# Reading a nanobody interface, substitution by substitution

Target, a phosphopantetheine-binding protein from Actinomycetes: MNAPPSTSEDRQLTVDALRRAVPGLVPEDLDDLADADPLRERLELDSLDFLAFAETLAATARVRIDETDYPDLATLGSCVAFLHRRRASTP

Starting nanobody: QVQLQESGGGLVQAGGSLRLSCAASGTIFSNNDMGWYRQAPGKEREFVAAISKDPRLRYADSVKGRFTISRDNAKNTVYLQMNSLKPEDTAVYYCAVFGEDDQDRFMYFYWGQGTQVTVSS

In silico complex, binder last:
């Protein structure tokens, strides 16, 4: 089955990276996350948690992420859009 | 605009110590977070240590117990005390400053120019 990347897939990759990088998160915190919710405020991430999240997302989604990309990773919706752009062009 | 100036790098024998400093200047710096990264030749830049505004400390596993990060908020300066240095610690060390705007988002991330640390066996 060779479907194009979807927002559901990109959403799951983002949620999985949060769970892996920030071990204190419980599934209920992630299940209630709306696309417009600011990740840092909603999940109480400090800057160190965010850096761990970005590194984990890059590894699991197999995309490059550097510091110029960080503004695009502020919400779940923006993460999904970012992954859609980067994964759609990745072999 | 933010300027970061690292100092304290150099050549040291294995087992030795160095202390890096990074002074920040420019248009920022209530509630900033600060950190150190390093890049060895032919490798990607990697995280070393960070200190948040709260403060919370984080270290890479490879440096835990040997390196200590600290900050002097009055001087806008972050320090990295590096003890028990190994040849594997040889790299250019970069200071980083990052923080949030009033809207509680990552708005900025700034790098220094780097300082060379060389650990001879």
């Amino acid at each position: 089955m060779n479907a194009p990347p979807s927002t559901s897939e990109d959403r799951q990759l983002t949620v999985d990276a949060l769970r892996r990088a920030v071990p204190g998160l419980v599934p209920e915190d992630l299940d209630d996350l709306a696309d417009a919710d600011p990740l840092r405020e909603r999940l109480e991430l400090d800057s160190l948690d965010f850096l761990a999240f970005a590194e984990t997302l890059a590894a699991t989604a197999r995309v490059r992420i550097d510091e110029t990309d960080y503004p695009d990773l502020a919400t779940l919706g923006s993460c999904v859009a970012f992954l859609h752009r980067r994964r759609a062009s990745t072999p | 605009q933010v300027q970061l100036q690292e100092s304290g790098g150099g050549l040291v024998q294995a087992g030795g110590s160095l202390r890096l400093s990074c002074a920040a200047s420019g248009t920022i710096f209530s509630n900033n977070d600060m950190g150190w990264y390093r890049q060895a030749p032919g490798k990607e830049r990697e995280f070393v240590a960070a200190i948040s505004k709260d403060p919370r400390l984080r270290y890479a596993d490879s440096v835990k117990g040997r390196f200590t990060i600290s900050r002097d908020n009055a001087k806008n300066t972050v320090y990295l005390q590096m003890n028990s240095l190994k040849p594997e610690d040889t790299a250019v060390y970069y200071c980083a400053v990052f923080g949030e705007d009033d809207q509680d988002r990552f708005m900025y991330f700034y790098w220094g120019q780097g300082t060379q640390v060389t650990v001879s066996s």

The largely helical site on the target includes acidic Asp46 and Asp49, polar Ser47, hydrophobic Leu48 and Leu51, and flanking Arg40, Glu67 and Tyr70. Residues are numbered sequentially along each chain, without an antibody scheme.

All structures and binding outcomes here are computer predictions, not measurements. Each trial modifies the parent sequence, the best nanobody so far, and is compared with it.

## Trial 1

Problem: How does Phe98Tyr/Phe106Pro/Phe109Tyr, all in CDR3, affect the starting design?

Solution: It is predicted to bind worse, and the parent stays. Phe98 and Phe109 originally flank target Leu51, while Phe106 only grazes target Pro71. The variant has no reliable placement. Hydroxyls may suit this greasy surface poorly, or proline may distort the loop.

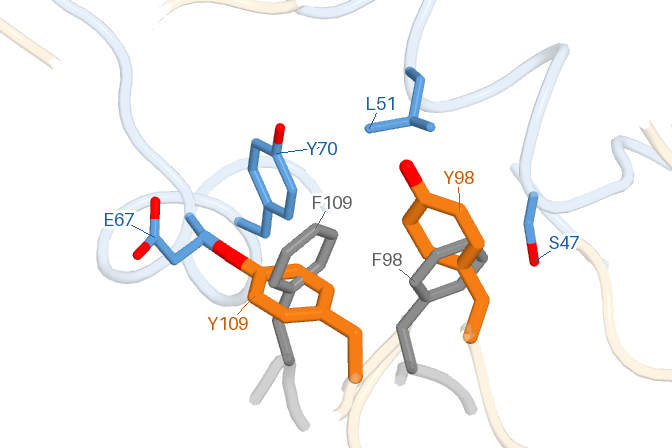
Phe109Tyr and Phe98Tyr near target Ser47, Leu51, Glu67 and Tyr70, with old side chains gray, new ones orange and target residues blue. Here and below, any dashes link polar atoms that lie close in one sampled model; a bond that most other predictions lack is treated as absent in the text.

## Trial 2

Problem: What follows from Asp33Ser/Leu57Thr, in CDR1 and CDR2?

Solution: The pair ranks higher and becomes the parent sequence. Ser33 keeps the hydrogen bond to target Ser47, and position 57 remains peripheral. Binder Phe47 gains contact with target Leu51, and binder Met107 with target Tyr70, though binder Ala50 leaves target Leu48. Shedding a negative charge near the target's aspartates may help.

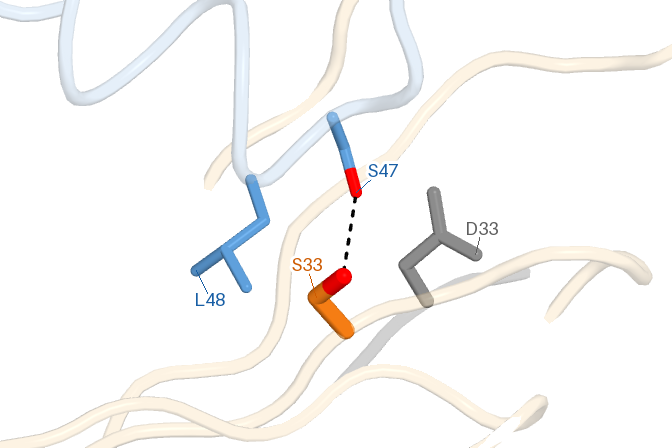
Asp33Ser beside target Ser47 and Leu48.

## Trial 3

Problem: How does Arg56Ser/Met107Ile, in CDR2 and CDR3, compare with its parent?

Solution: It is a poorer predicted binder and is dropped. Arg56 forms salt bridges with target Asp46 and Asp49, which short, neutral serine cannot replace. Ile107 retains target Arg40, Ser47 and Phe50 but loses Tyr70. Either loss could matter.

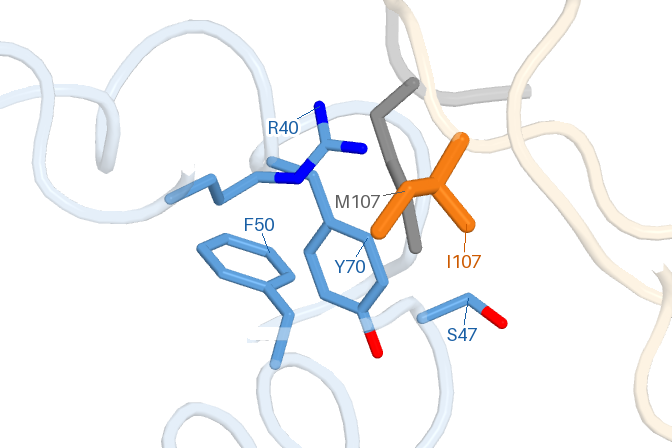
Met107Ile among target Arg40, Ser47, Phe50 and Tyr70.

## Trial 4

Problem: Where does Ser33Gln/Phe98His rank?

Solution: It ranks far lower, leaving the parent in place. Binder Ser33 and Phe98 both meet target Ser47, with the ring also covering target Leu48 and Leu51. The variant's position is uncertain, but glutamine may crowd this spot, and polar histidine may match the leucines poorly.

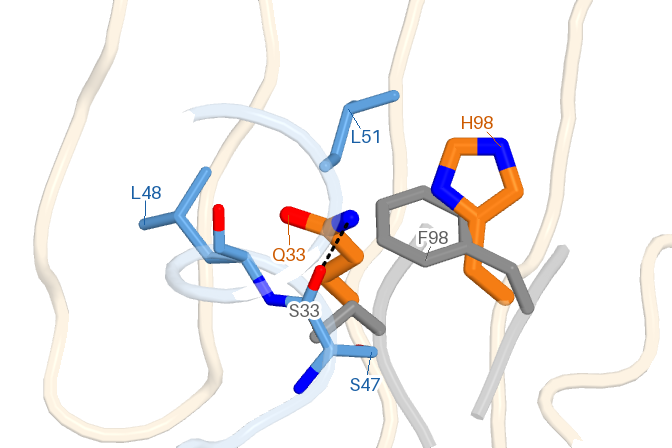
Phe98His and Ser33Gln near target Ser47, Leu48 and Leu51.

## Trial 5

Problem: What is the effect of Ser33Pro/Arg56Ile?

Solution: The combination is predicted to be very harmful and is discarded. No dependable complex emerges. Proline lacks the hydroxyl that bonds to target Ser47, and isoleucine lacks the charge that pairs with target Asp46 and Asp49, so two polar anchors are probably lost together.

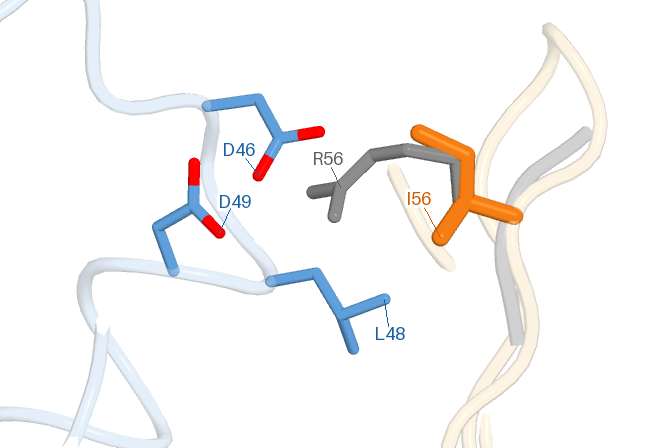
Arg56Ile, laid onto the earlier design's pose, near target Asp46, Leu48 and Asp49.

## Trial 6

Problem: Arg56Tyr/Phe109Arg exchanges a charge for a ring in CDR2 and does the reverse in CDR3. What happens?

Solution: The variant is predicted to bind much worse and is set aside. Tyrosine cannot reproduce the salt bridges of Arg56, and Arg109 removes a ring lying against target Glu67 and Tyr70. Arginine might in principle pair with that glutamate, but no trustworthy pose supports this.

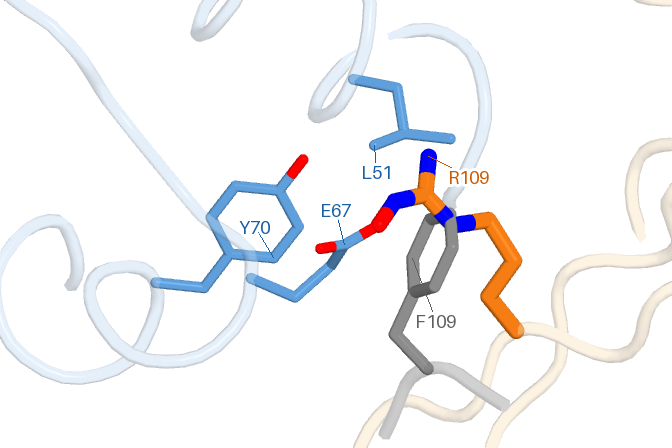
Phe109Arg near target Leu51, Glu67 and Tyr70.

## Trial 7

Problem: How does CDR2 respond to Asp54Gly/Arg56Tyr?

Solution: This pair is computed to be strongly unfavorable, so the parent remains. Binder Asp54 sits near the like charge of target Asp46, yet any relief from removing it fails to rescue a variant lacking Arg56. The binding geometry is unresolved, and Asp54Gly alone is untested.

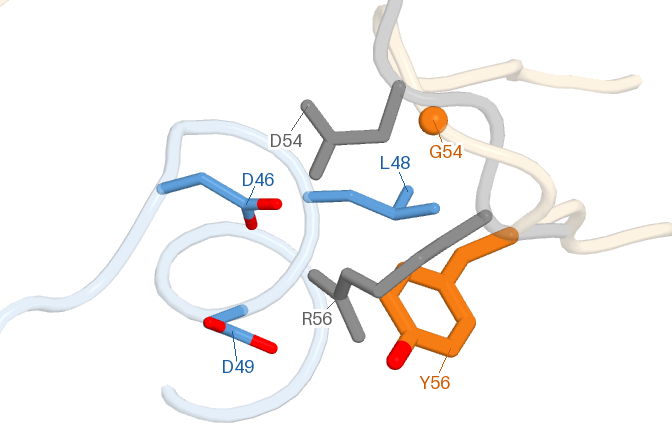
Arg56Tyr and Asp54Gly near target Asp46, Leu48 and Asp49.

## Trial 8

Problem: What does Arg58Tyr/Met107Leu, in CDR2 and CDR3, do to predicted binding?

Solution: It is predicted to bind far better and becomes the parent sequence. Whereas Arg58 touches only target Ala52, Tyr58 lies across target Leu51, Ala52 and Glu55 and hydrogen-bonds to target Thr56. Leu107 keeps target Ser47, Phe50 and Tyr70 but gives up Arg40. The backbone of binder Arg45 also gains a hydrogen bond to target Arg64. Tyrosine's fit along the helix is the likeliest explanation, though it is not tested alone.

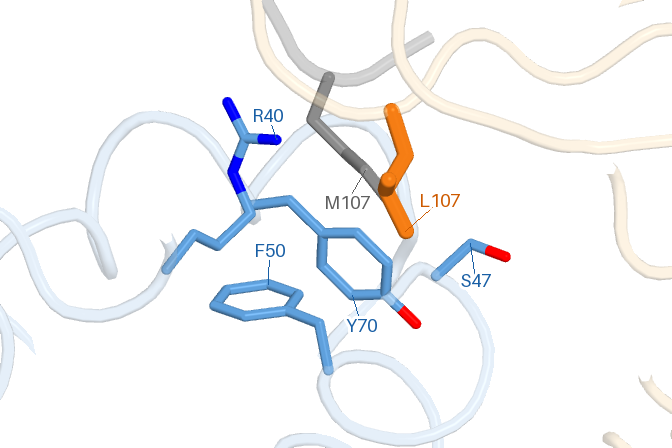
Met107Leu among target Arg40, Ser47, Phe50 and Tyr70.

## Trial 9

Problem: Does Tyr58Glu/Gly99Ser/Phe109Tyr rank above or below its parent?

Solution: It ranks far lower and is not kept. Glu58 retains only target Ala52 and brings negative charge toward target Glu55. Ser99 makes no lasting contact, and Tyr109 keeps target Tyr70 but loses Leu51 and Glu67. The binder's framework shifts too, releasing target Arg64 while binder Tyr37 reaches target Glu67 and Tyr70.

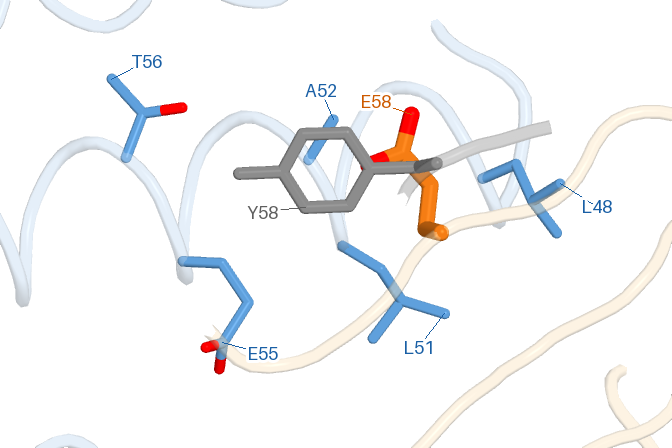
Tyr58Glu near target Leu51, Ala52, Glu55 and Thr56.

## Trial 10

Problem: How does Ser33Trp/Asp104Arg/Phe106Trp, spanning CDR1 and CDR3, fare?

Solution: It is a much poorer predicted binder and is dropped. In this parent, Asp104 and Phe106 hardly engage the target, whereas Ser33 bonds to target Ser47. Tryptophan may be too bulky at position 33, but without a credible pose the cause stays open.

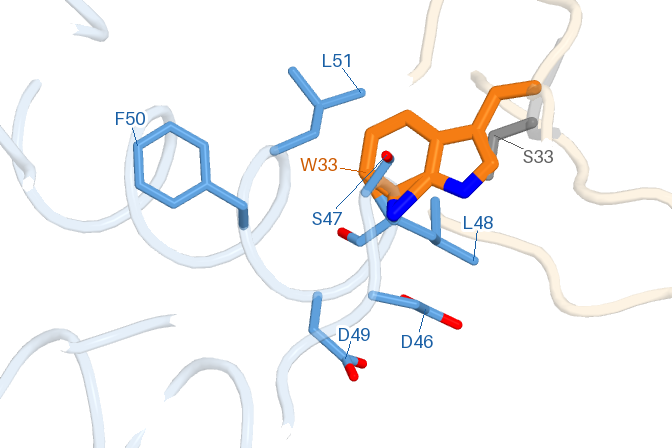
Ser33Trp near target Asp46, Ser47, Leu48 and Leu51.

## Trial 11

Problem: Asn31Pro/Ser52Asn/Leu107Met changes every CDR. What is the result?

Solution: The set is predicted to be helpful and is carried forward. Asn52 preserves serine's contact with target Leu48 and adds a hydrogen bond to target Asp46. Met107 regains target Arg40, although binder Arg105 loses its backbone bond there. Binder Ser33 adds a hydrogen bond to the backbone of target Leu48. Position 31 has no stable contact before or after, so contacts do not reveal its role.

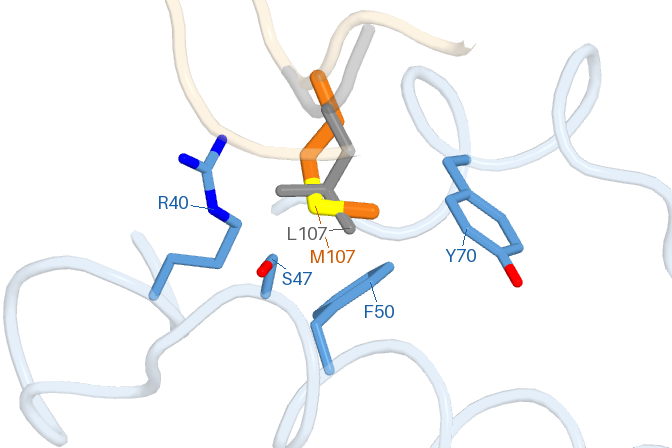
Leu107Met among target Arg40, Ser47, Phe50 and Tyr70.

## Trial 12

Problem: What comes of Ile51Pro/Tyr58Trp/Phe98Tyr?

Solution: The variant is predicted to bind far worse, and the parent stays. It cannot be placed with confidence. Binder Ile51 scarcely meets the target, but proline could disturb its strand. Trp58 lacks the hydroxyl that bonds to target Thr56, and Tyr98 adds one near target Leu51. Aromatic rings are not necessarily interchangeable.

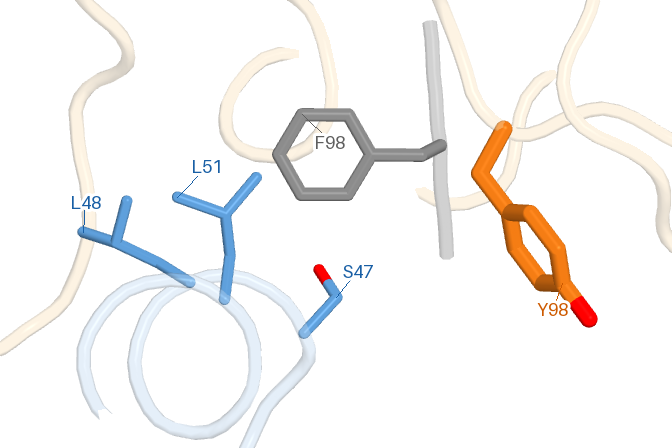
Phe98Tyr, laid onto the earlier design's pose, near target Ser47, Leu48 and Leu51.

## Trial 13

Problem: How does Arg56Gly/Phe98Met compare?

Solution: It is computed to be highly unfavorable and is discarded. Gly56 forfeits the salt bridges to target Asp46 and Asp49. Met98 only brushes target Ser47 and Leu51, where phenylalanine sits snugly, suggesting that shape matters as well as hydrophobicity. Binder Phe106 also loses target Pro71.

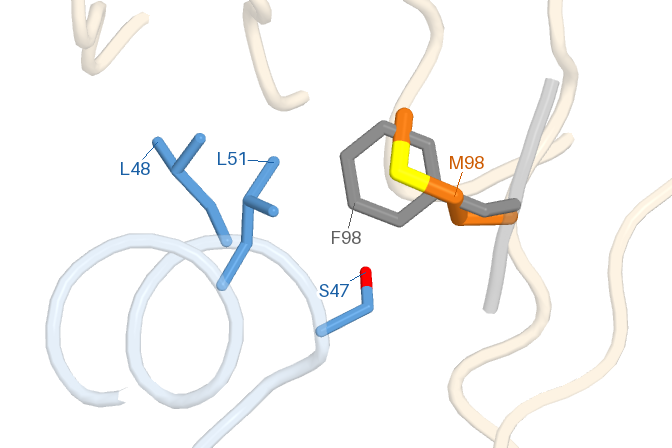
Phe98Met beside target Ser47, Leu48 and Leu51.

## Trial 14

Problem: What is predicted for Ser33Asp/Arg105Leu/Phe106Ile?

Solution: It ranks lower, so the parent is retained. In this parent, Phe106 nestles among target Arg40, Phe50, Tyr70, Pro71 and Ala74, and its backbone bonds to that arginine. Ile106 holds none of these, and Leu105's closer contact with target Arg40 apparently cannot compensate. Asp33 keeps target Ser47 but loses the bond to the backbone of target Leu48, while binder Asn52 releases target Asp46.

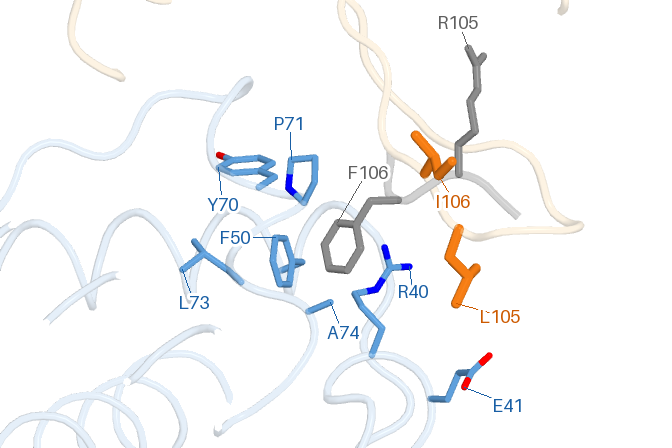
Phe106Ile and Arg105Leu near target Arg40, Phe50, Tyr70, Pro71 and Ala74.

## Trial 15

Problem: What follows from Tyr58Arg/Phe98Ser/Phe106Leu?

Solution: The combination is predicted to be very harmful and is dropped. It removes the rings covering the target's Leu51 and Ala52 stretch and its Phe50 and Tyr70 patch. No convincing complex forms in the model, plausibly because so much packing disappears at once.

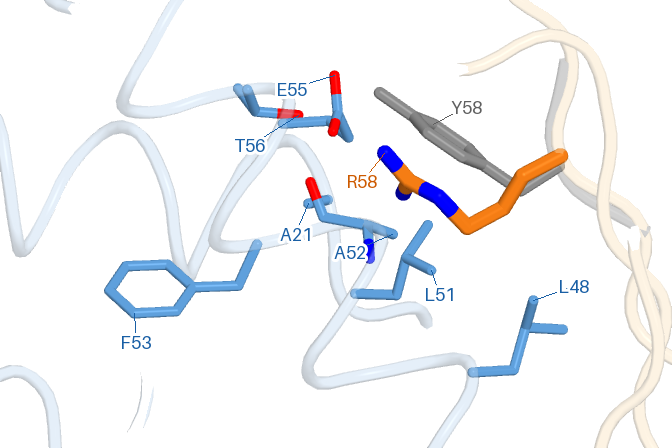
Tyr58Arg, laid onto the earlier design's pose, near target Leu51, Ala52, Glu55 and Thr56.

## Trial 16

Problem: Where does Asn52Lys/Tyr58Ile, within CDR2, rank?

Solution: It ranks far lower, and the parent stands. Lys52 trades a hydrogen bond for a salt bridge with target Asp46. Ile58 touches target Leu48, Leu51 and Ala52 but loses Glu55 and the bond to Thr56. Binder Ser33, Phe47 and Phe106 also shed contacts. A new salt bridge need not outweigh a poorer fit elsewhere.

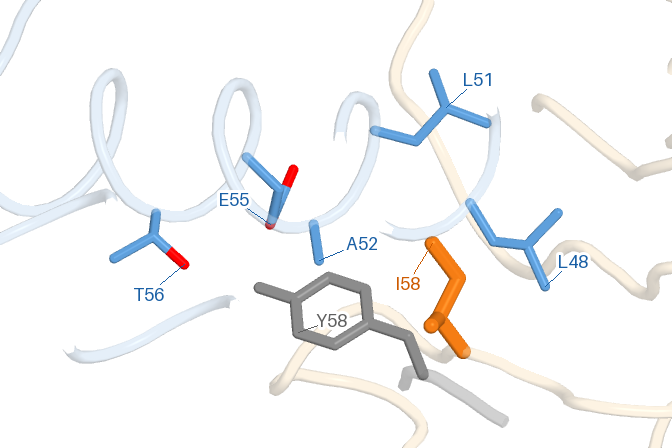
Tyr58Ile near target Leu48, Leu51, Ala52, Glu55 and Thr56.

## The best design

The design from trial 11 is best overall. It carries Asn31Pro/Asp33Ser/Ser52Asn/Leu57Thr/Arg58Tyr, has a confidently modelled interface, and is predicted to bind far better than the start.

Final sequence: QVQLQESGGGLVQAGGSLRLSCAASGTIFSPNSMGWYRQAPGKEREFVAAINKDPRTYYADSVKGRFTISRDNAKNTVYLQMNSLKPEDTAVYYCAVFGEDDQDRFMYFYWGQGTQVTVSS

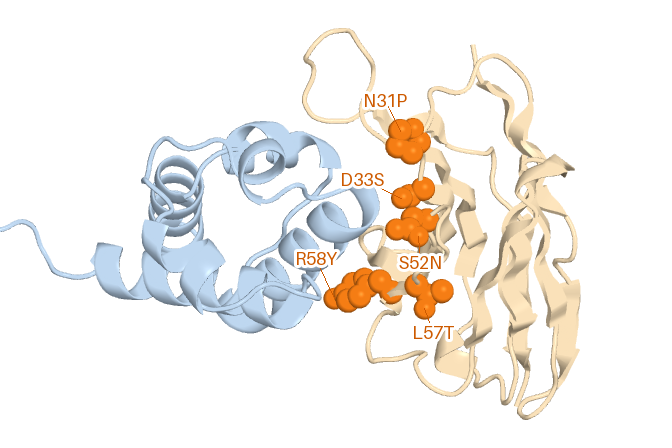
The whole final complex, with the target pale blue, the binder pale orange and side chains that differ from the start as orange spheres.

## What this target wants

Because substitutions come in groups, preferences at single positions are inferences. Around target Asp46 through Asp49, the predictions favor a small hydrogen-bonding serine at binder position 33, asparagine at 52 and positively charged arginine at 56.

Along the target helix from Leu51 to Thr56, they favor tyrosine at binder position 58, offering both a ring and a hydroxyl, with Phe98 covering target Ser47 and Leu51. Near target Phe50 and Tyr70, they favor the binder's aromatic Phe106 and Phe109, with flexible methionine or possibly leucine at 107. Binder framework residues Glu44 and Arg45 add salt bridges to target Arg64 and Glu67, respectively.

The predictions argue against removing the charge at binder position 56, enlarging or acidifying position 33, and replacing the rings at 58, 98, 106 or 109, even with other aromatics.